Mutating an antibody against a Campylobacter DUF2493 protein

The target was a DUF2493 domain-containing protein from Campylobacter: MKLLVCGGRDYKDVEHFNKEMSDIFSLYQNQIDTIVEGGASGADNMAKNYALKNKIKLIEVKADWQHFGKAAGPIRNQRMLSMLDSNDCVLAFWNGVSKGTRNMIEIARNKNIKVIIINIK

The starting design was an antibody Fv: VH: QVQLVQSGAEVKKPGASVKVSCKASGYTFTNFFMHWVRQAPGQGLEWMGRINPKLGTPKYAPRLQDRVTMTRDTSTSTVYMELSSLRSEDTAVYYCARFEQPSLDYWGQGTTVTVSS VL: DVVMTQSPLSLPVTLGQPASISCKSSQSDERYIDNNFLNWFQQRPGQSPRRLIYWVSTRASGVPDRFSGSGSGTDFTLKISRVEAEDVGVYYCMQATPTRLTFGQGTRLEIK

Predicted starting complex, target first:
């Protein structure tokens, strides 16, 4: 099962991130074998570090800001979504207002991919 | 095809122990935690605990943790639940169930344990 | 400790009529936005429980679309749009957390 991790680029609380990741892995009980993240700062970077530390398979999908400008984030999110099926899950660290994280949540839900939203206010 | 096949019915006296087995087939045994749930006659479902079949590490419901032991044998794809110091209120049907998508997707047929003097 | 409370505990229903079962959690999990790991199981007479609904509203494979789940926060509902004879049994809600599973006390559905 793949876990796509996203969140605001300004989310920096590593202790909170690691606690929530540990709880999600416990909740899924051996089912999560792959982390997918978007190569940004904040939640994406913490997910990358978590995968490396815990020897979990990592798929990093970076946005091409040089080629696509402001559309690079949403395009990258669609590319990550294309890797998921109905057995996979999106984990979003979201303050309720961030537009990039909202985009990922919305496109996942439109494809009937399960989404867990962690409140980071 | 996922199947969970449990051992047969048991009759025990108070103070004895019982060990129930649950053999899994049709999937990769170590990829899914196995849970144990019991149901006293005419009563609801009570979660007893679960085991990580890959590591063999259990977690027990606090109410039972001093009397329950869960183990597994990866070579036979079998989990075991042992309950010691049996009392009449331990009379129940005991189920194993596979954990999937924060849920229990497949259940064993149940094992009736009767504790009587 | 979380307590899951179902109502009603006994639900006599006429064939073809709708049925509704409530499940209430004693605690809300505020760390999640819009999410709860709530499940519904059906236990027919003399049988093991079977999964009906997980993730509040997702029907398990092979479950008829007359079954639906809804709710949020602490309040959840299982609905059967038209009760059929094979729906007789006991219905349990269950919440999954990182550390444990907690069942409601059950609702017995009977045809009157």
């Amino acid at each position: 099962m793949k876990l796509l991790v996203c969140g605001g680029r300004d989310y920096k609380d590593v202790e909170h991130f690691n606690k929530e990741m540990s709880d999600i892995f416990s909740l899924y009980q051996n089912q999560i074998d792959t982390i997918v993240e978007g190569g940004a700062s904040g939640a994406d970077n913490m997910a990358k570090n978590y995968a490396l530390k815990n020897k979990i398979k990592l798929i990093e999908v970076k946005a091409d800001w040089q080629h696509f400008g402001k559309a690079a984030g949403p395009i990258r999110n669609q590319r990550m979504l294309s890797m998921l099926d109905s057995n996979d899950c999106v984990l979003a660290f979201w303050n309720g207002v961030s537009k990039g994280t909202r985009n990922m949540i919305e496109i996942a839900r439109n494809k009937n991919i399960k989404v867990i939203i962690i409140n980071i206010k | 095809q996922v199947q969970l096949v449990q051992s047969g019915a048991e009759v025990k006296k108070p103070g004895a122990s019982v060990k129930v087995s649950c053999k899994a087939s049709g999937y990769t045994f170590t990829n899914f935690f196995m849970h144990w749930v019991r149901q006293a006659p005419g009563q609801g479902l009570e979660w007893m605990g679960r085991i990580n079949p890959k590591l063999g590490t259990p977690k027990y419901a606090p109410r039972l943790q001093d009397r329950v032991t869960m183990t597994r044998d990866t070579s036979t794809s079998t989990v075991y639940m042992e309950l010691s110091s049996l009392r009449s209120e331990d009379t129940a049907v005991y189920y194993c169930a596979r954990f999937e998508q924060p849920s229990l997707d497949y259940w064993g047929q149940g094992t009736t344990v009767t504790v009587s003097s | 400790d979380v307590v899951m409370t179902q109502s009603p505990l006994s639900l006599p229903v006429t064939l073809g009529q709708p049925a509704s079962i409530s499940c209430k959690s004693s605690q809300s999990d505020e760390r999640y936005i819009d999410n709860n790991f709530l499940n519904w199981f059906q236990q027919r007479p003399g049988q093991s429980p079977r999964r009906l609904i997980y993730w509040v509203s997702t029907r398990a494979s092979g479950v008829p679309d007359r079954f639906s789940g809804s709710g949020s926060g602490t309040d959840f509902t299982l609905k059967i749009s038209r009760v059929e004879a094979e729906d007789v049994g006991v219905y349990y809600c269950m919440q999954a957390t990182p550390t444990r599973l907690t069942f409601g006390q059950g609702t017995r559905l009977e045809i009157k």

The site had two adjoining parts. The heavy chain met target L27 and Y28 at the end of a helix, along with the loop residues Q29, N30 and Q31. The light chain reached target E20 and D23 on that helix and lay along target K114 to N119, pairing its first CDR loop with the backbone of a strand. Numbering is sequential along each chain. All structures and effects described here came from computation, and none was measured in an experiment.

The first design combined light-chain T58->E and P98->R, and it was expected to be a much weaker binder than the start. Light-chain T58 had grazed target K114, and light-chain P98 had rested against target D23. The mutated antibody could not be placed reliably on the target, so there were no new contacts to explain the result.

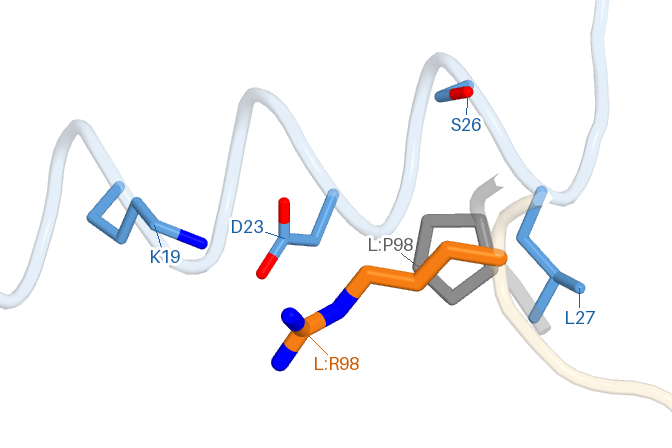
Light-chain P98->R near target K19, D23, S26 and L27, with the old side chain gray, the new one orange and the target's residues blue. Each close-up shows one of several predicted models, with close polar atoms joined by dashes; the text follows the consensus of the predictions, so the two can differ.

Heavy-chain E100->A and P102->L were predicted to boost binding. In the heavy chain, A100 only brushed target Q31, as the glutamate had, and L102 took over the proline's contacts with target L27 and Y28. With the partners unchanged, the gain may have come from leucine fitting this hydrophobic patch better, or from removing a little-used charge. This became the working design.

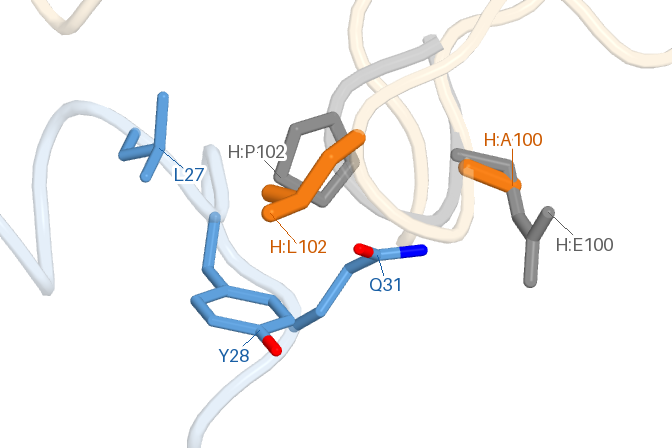
Heavy-chain P102->L and E100->A beside target L27, Y28 and Q31.

For heavy-chain N52->D with L102->Y, the predicted effect was strongly negative. The aspartate kept a hydrogen bond to target N30, but the tyrosine lay against target L27 and I116 instead of L27 and Y28. New contacts formed along the target loop, while hydrogen bonds from heavy-chain H35 to target Q29 and from heavy-chain Q101 to the target N87 backbone disappeared. The larger ring may have shifted the interface.

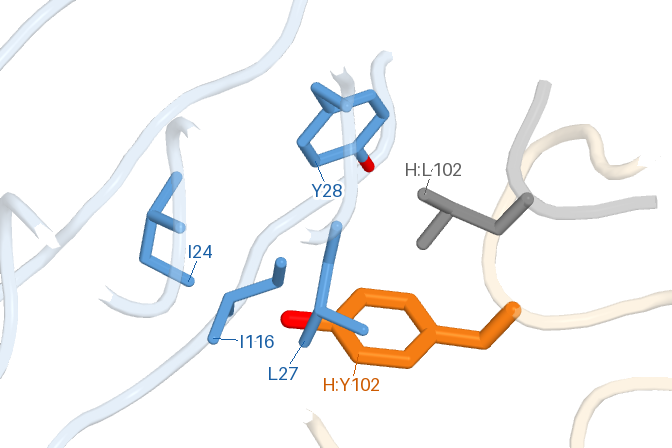
Heavy-chain L102->Y among target I24, L27, Y28 and I116.

Heavy-chain A100->D, together with light-chain E30->K and T97->G, was predicted to diminish binding. The aspartate gained a hydrogen bond to target Q31, and the light-chain positions stayed marginal, near target N119 and L27 respectively. However, heavy-chain H35 and Q101 lost their hydrogen bonds, and light-chain F37 left target L27. Losses elsewhere apparently outweighed the new contacts.

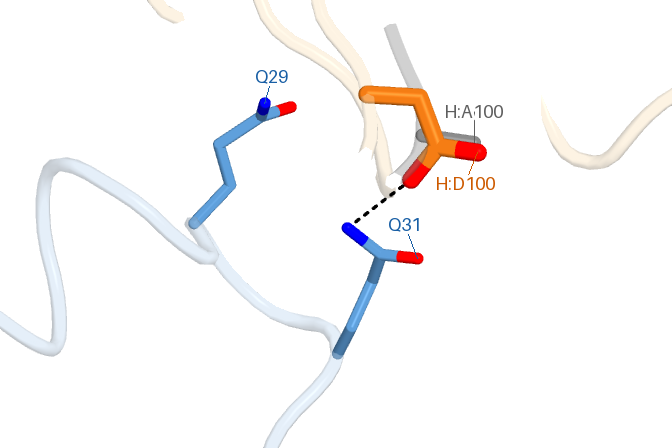
Heavy-chain A100->D with target Q29 and Q31.

A design carrying light-chain W55->Y and T97->Y was expected to be a far weaker binder. The tryptophan had spanned target Y28, K114 and I116. Its replacement kept only K114 of these, adding a hydrogen bond to the target V115 backbone. Light-chain Y97 found no stable partner, whereas the threonine had skimmed target L27. Losing the broad tryptophan surface was a plausible cost, as was the renewed loss of the heavy-chain H35 and Q101 bonds.

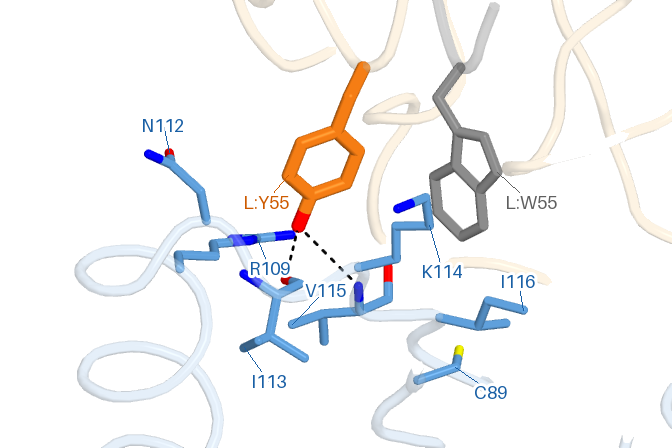
Light-chain W55->Y near target K114, V115, I116 and their neighbors.

Light-chain I33->L, W55->R and P98->K were predicted to diminish binding sharply. The leucine preserved the isoleucine's contacts with target I117 and N119. The arginine traded the tryptophan's packing for a hydrogen bond to the target S86 backbone. The lysine formed a salt bridge with target D23, but lost the proline's contact with target L27 and approached the like charge of target K19. Charged groups seemed poor substitutes for nonpolar surface here.

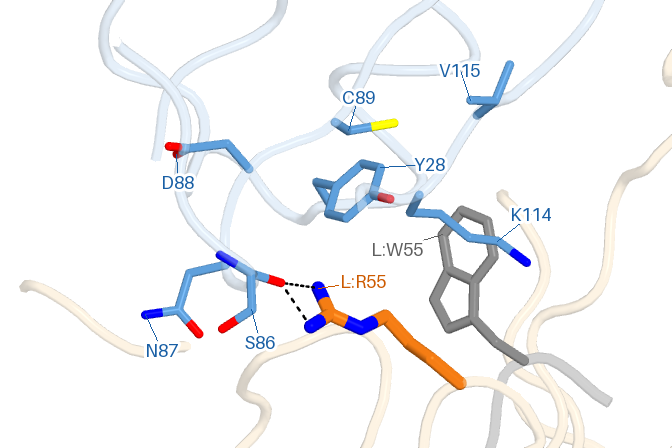
Light-chain W55->R with target residues including Y28, S86, N87 and K114.

The predicted effect of heavy-chain F99->T with light-chain N35->F was negative. The threonine still touched target Q29, and light-chain position 35 had no lasting contact before or after. Yet heavy-chain L102 lost target Y28, and the heavy-chain H35 and Q101 hydrogen bonds broke. The ring of heavy-chain F99 may have helped hold its neighbors in place.

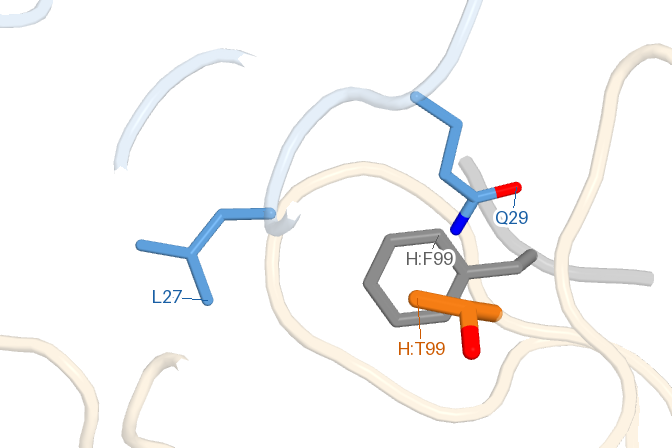
Heavy-chain F99->T beside target L27 and Q29.

Light-chain F37->P and Y54->F gave a design expected to be a weaker binder. Light-chain F37 had bridged target L27 and I116, and proline held neither, which probably mattered more than losing the faint contact between light-chain Y54 and target K114. Light-chain R31 also lost its backbone hydrogen bond with target N119, suggesting a disturbed loop.

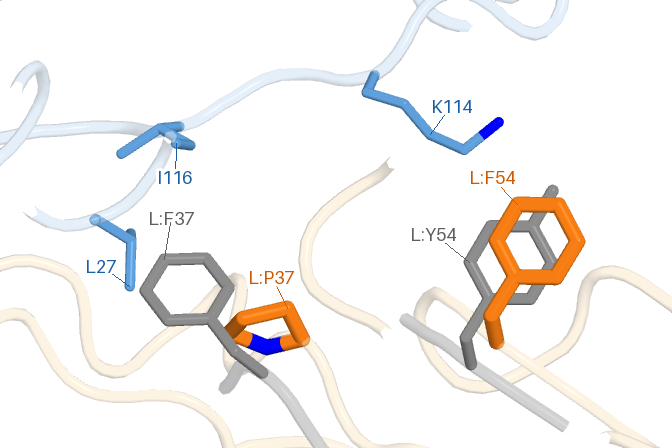
Light-chain F37->P and Y54->F near target L27, K114 and I116.

With heavy-chain F33->Y and light-chain P98->V, the predicted effect was about neutral, and the working design stayed as it was. The tyrosine covered target Q29 and N30 just as phenylalanine had, and valine matched the proline's contacts with target D23 and L27. Both mutations roughly conserved size and shape, which probably explained the tolerance.

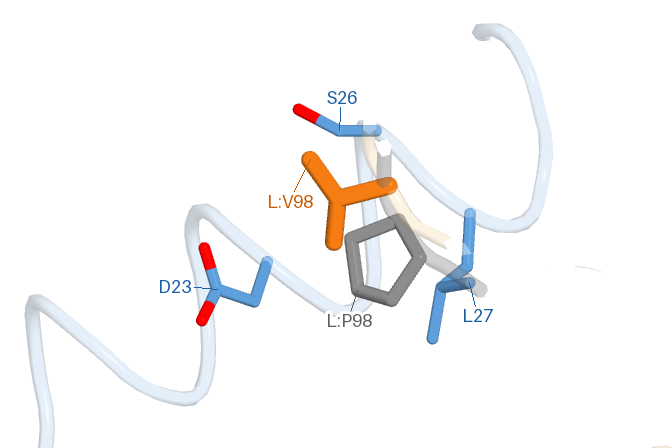
Light-chain P98->V beside target D23, S26 and L27.

Heavy-chain F32->Y and F33->Y were predicted to leave binding essentially unchanged, and were not kept. The first ring remained against target Q31, while the second held target Q29 but no longer N30. Although these target residues were polar, neither added hydroxyl gained a hydrogen bond to them.

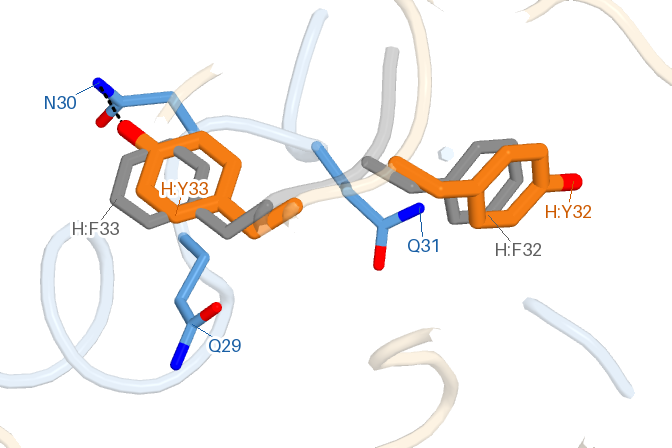
Heavy-chain F33->Y and F32->Y along target Q29, N30 and Q31.

A design joining heavy-chain F32->Y and A100->N with light-chain T58->D was expected to be a stronger binder. The tyrosine drew back from target Q31, while the asparagine formed a hydrogen bond to it that alanine's side chain could not. The aspartate turned a glancing contact with target K114 into a salt bridge, and heavy-chain F99 gained contact with target Y28. Any of these gains could have contributed, and all three mutations entered the working design.

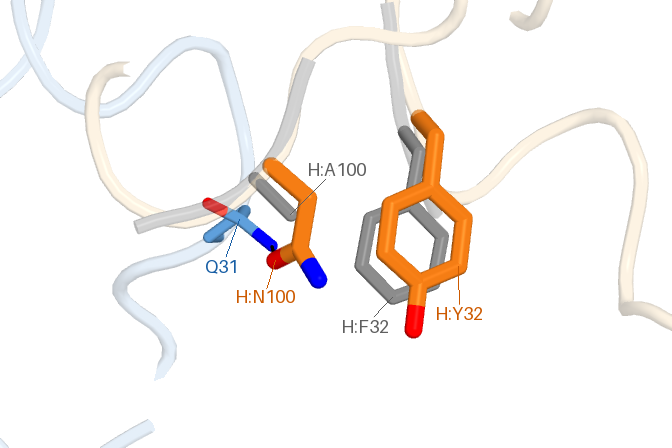
Heavy-chain F32->Y and A100->N around target Q31.

Light-chain F37->M and P98->N were predicted to diminish binding. Methionine retained target L27 but lost I116, so it did only part of the aromatic ring's job. Asparagine also stayed on target L27, and replaced the proline's packing against target D23 with a hydrogen bond. That bond apparently could not offset the reduced packing and the loss of the bond between heavy-chain Q101 and target N87.

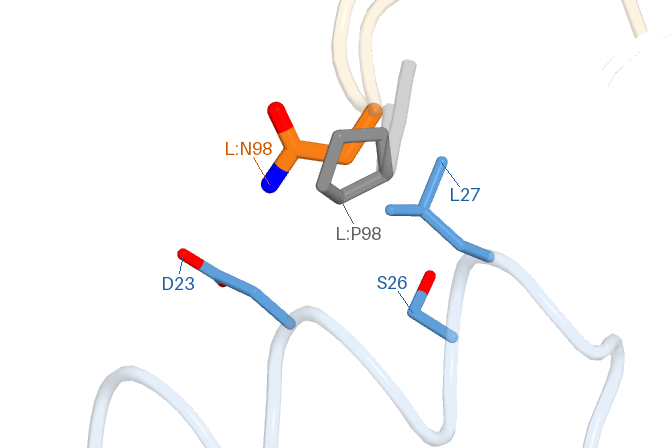
Light-chain P98->N beside target D23, S26 and L27.

For light-chain E30->D and N36->P, the predicted effect was positive. The glutamate had only grazed target N119, whereas the aspartate hydrogen-bonded to it through its own backbone. The proline lightly touched target V115 and I116, where asparagine had made no stable contact. Because proline restricts the backbone, the pair may have settled the loop against the target strand. Both were carried into the working design.

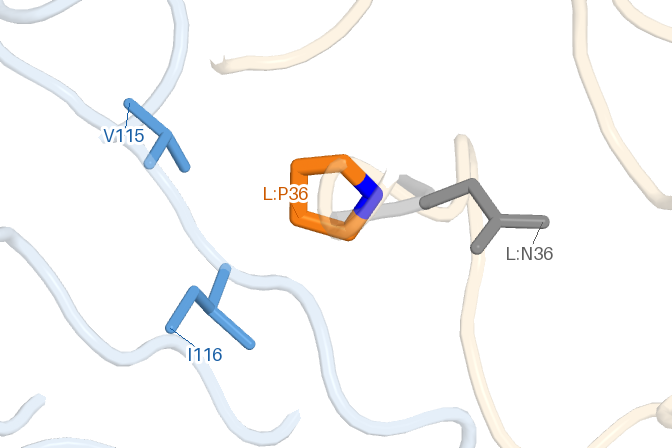
Light-chain N36->P near target V115 and I116.

Heavy-chain L102->F with light-chain Y32->Q was expected to make a much weaker binder. Phenylalanine kept the leucine's contacts with target L27 and Y28, but glutamine gave up the tyrosine's hold on target I116 and I118. Light-chain F37 also lost target L27, and light-chain W55 lost target I116. Uncovering the hydrophobic strand was a likely cause, though crowding by the new ring could have added to it.

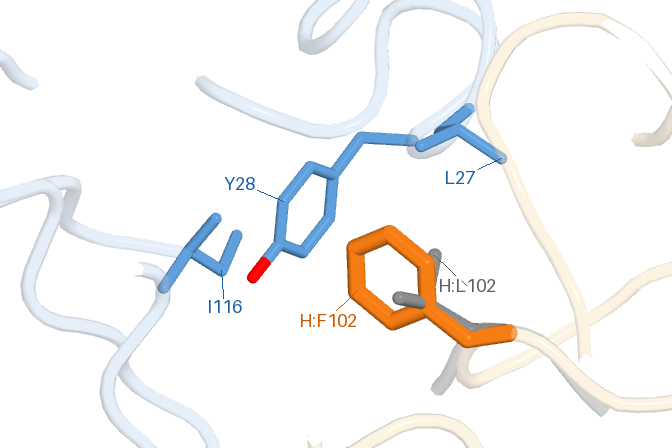
Heavy-chain L102->F among target L27, Y28 and I116.

Heavy-chain F33->Y and L102->P had a negative predicted effect. The tyrosine lost target N30 but gained a backbone hydrogen bond to target Q29, and proline still met target L27 and Y28. These contacts did not explain the decline. Since heavy-chain F33->Y had appeared in neutral designs, the return to proline was the likelier cause.

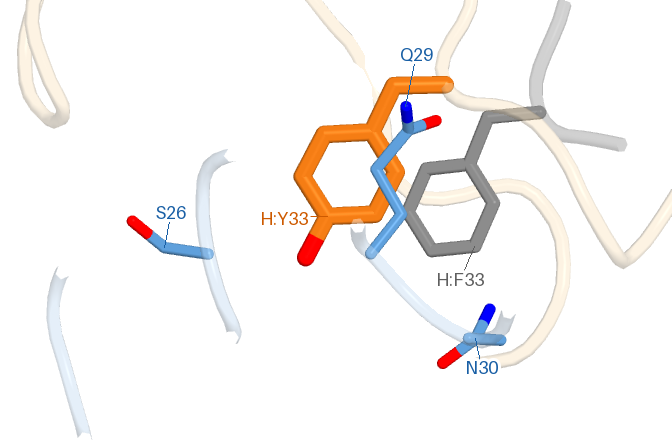
Heavy-chain F33->Y near target S26, Q29 and N30.

Pairing heavy-chain F33->Y with light-chain T97->S was predicted to leave binding about the same. Tyrosine preserved the contacts with target Q29 and N30, and serine, like threonine, scarcely reached target L27. Heavy-chain F99 and light-chain P98 slipped off target L27 at no evident cost. The pair was not adopted, but it strengthened the case against proline in the preceding design.

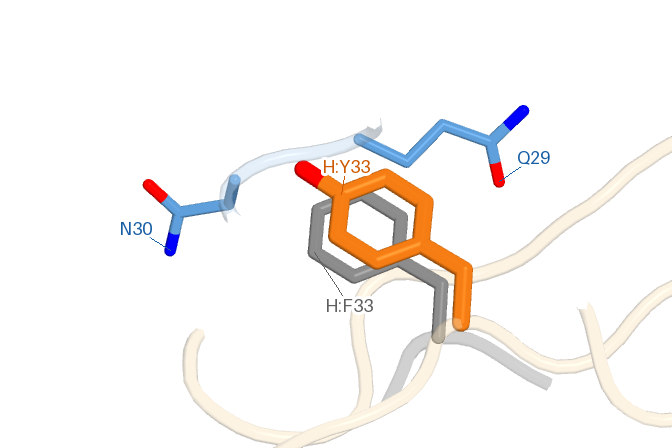
Heavy-chain F33->Y with target Q29 and N30.

Heavy-chain N31->G and L102->P were predicted to diminish binding. Glycine made only faint contacts with target Q29, N30 and Q31, where asparagine had brushed Q31 alone. Proline kept target Y28 but lost L27. Added contacts with target N30 and Q31 elsewhere did not compensate, again suggesting that leucine suited the helix better.

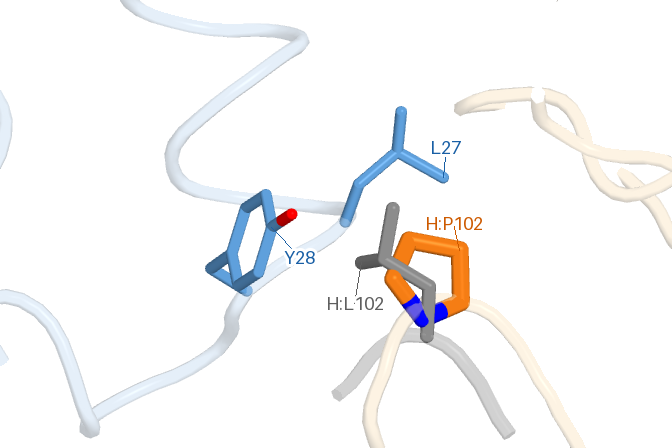
Heavy-chain L102->P beside target L27 and Y28.

The best design overall carried heavy-chain F32->Y, E100->N and P102->L with light-chain E30->D, N36->P and T58->D. Its interface was modelled with confidence, and it was expected to be a much stronger binder than the start.

Its sequence was: VH: QVQLVQSGAEVKKPGASVKVSCKASGYTFTNYFMHWVRQAPGQGLEWMGRINPKLGTPKYAPRLQDRVTMTRDTSTSTVYMELSSLRSEDTAVYYCARFNQLSLDYWGQGTTVTVSS VL: DVVMTQSPLSLPVTLGQPASISCKSSQSDDRYIDNPFLNWFQQRPGQSPRRLIYWVSDRASGVPDRFSGSGSGTDFTLKISRVEAEDVGVYYCMQATPTRLTFGQGTRLEIK

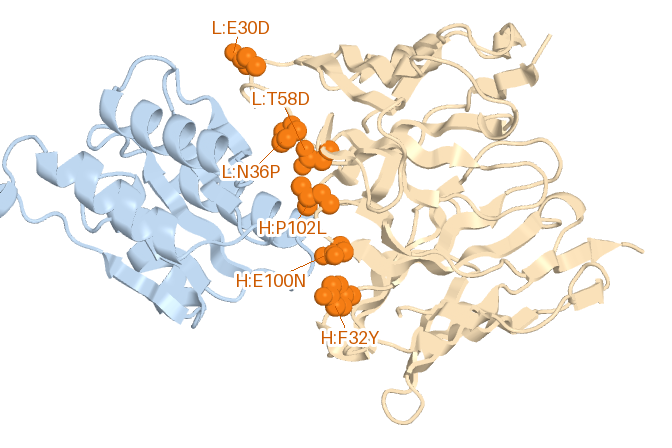
The final complex, with the target pale blue, the antibody pale orange and the side chains that differ from the start as orange spheres.

The predictions favored nonpolar cover over target L27, Y28, I116 and I118. At heavy-chain position 102, designs with leucine fared better than those with proline or an aromatic ring. Light-chain Y32, F37 and W55 and heavy-chain F99 supplied aromatic surface, and every design replacing one of them fared worse, although each also carried other mutations. At light-chain position 98, compact proline or valine was favored over arginine, lysine or asparagine.

Around this core, the predictions favored matched polar partners: light-chain R31 with target E20 and D23, light-chain D34 with target R109, and light-chain D58 with target K114. They also favored backbone pairing with target I117 and N119, and an aromatic ring at heavy-chain position 33 beside the hydrogen bond from heavy-chain H35 to target Q29. The main trade to avoid was gaining a hydrogen bond or salt bridge at the expense of existing hydrophobic packing.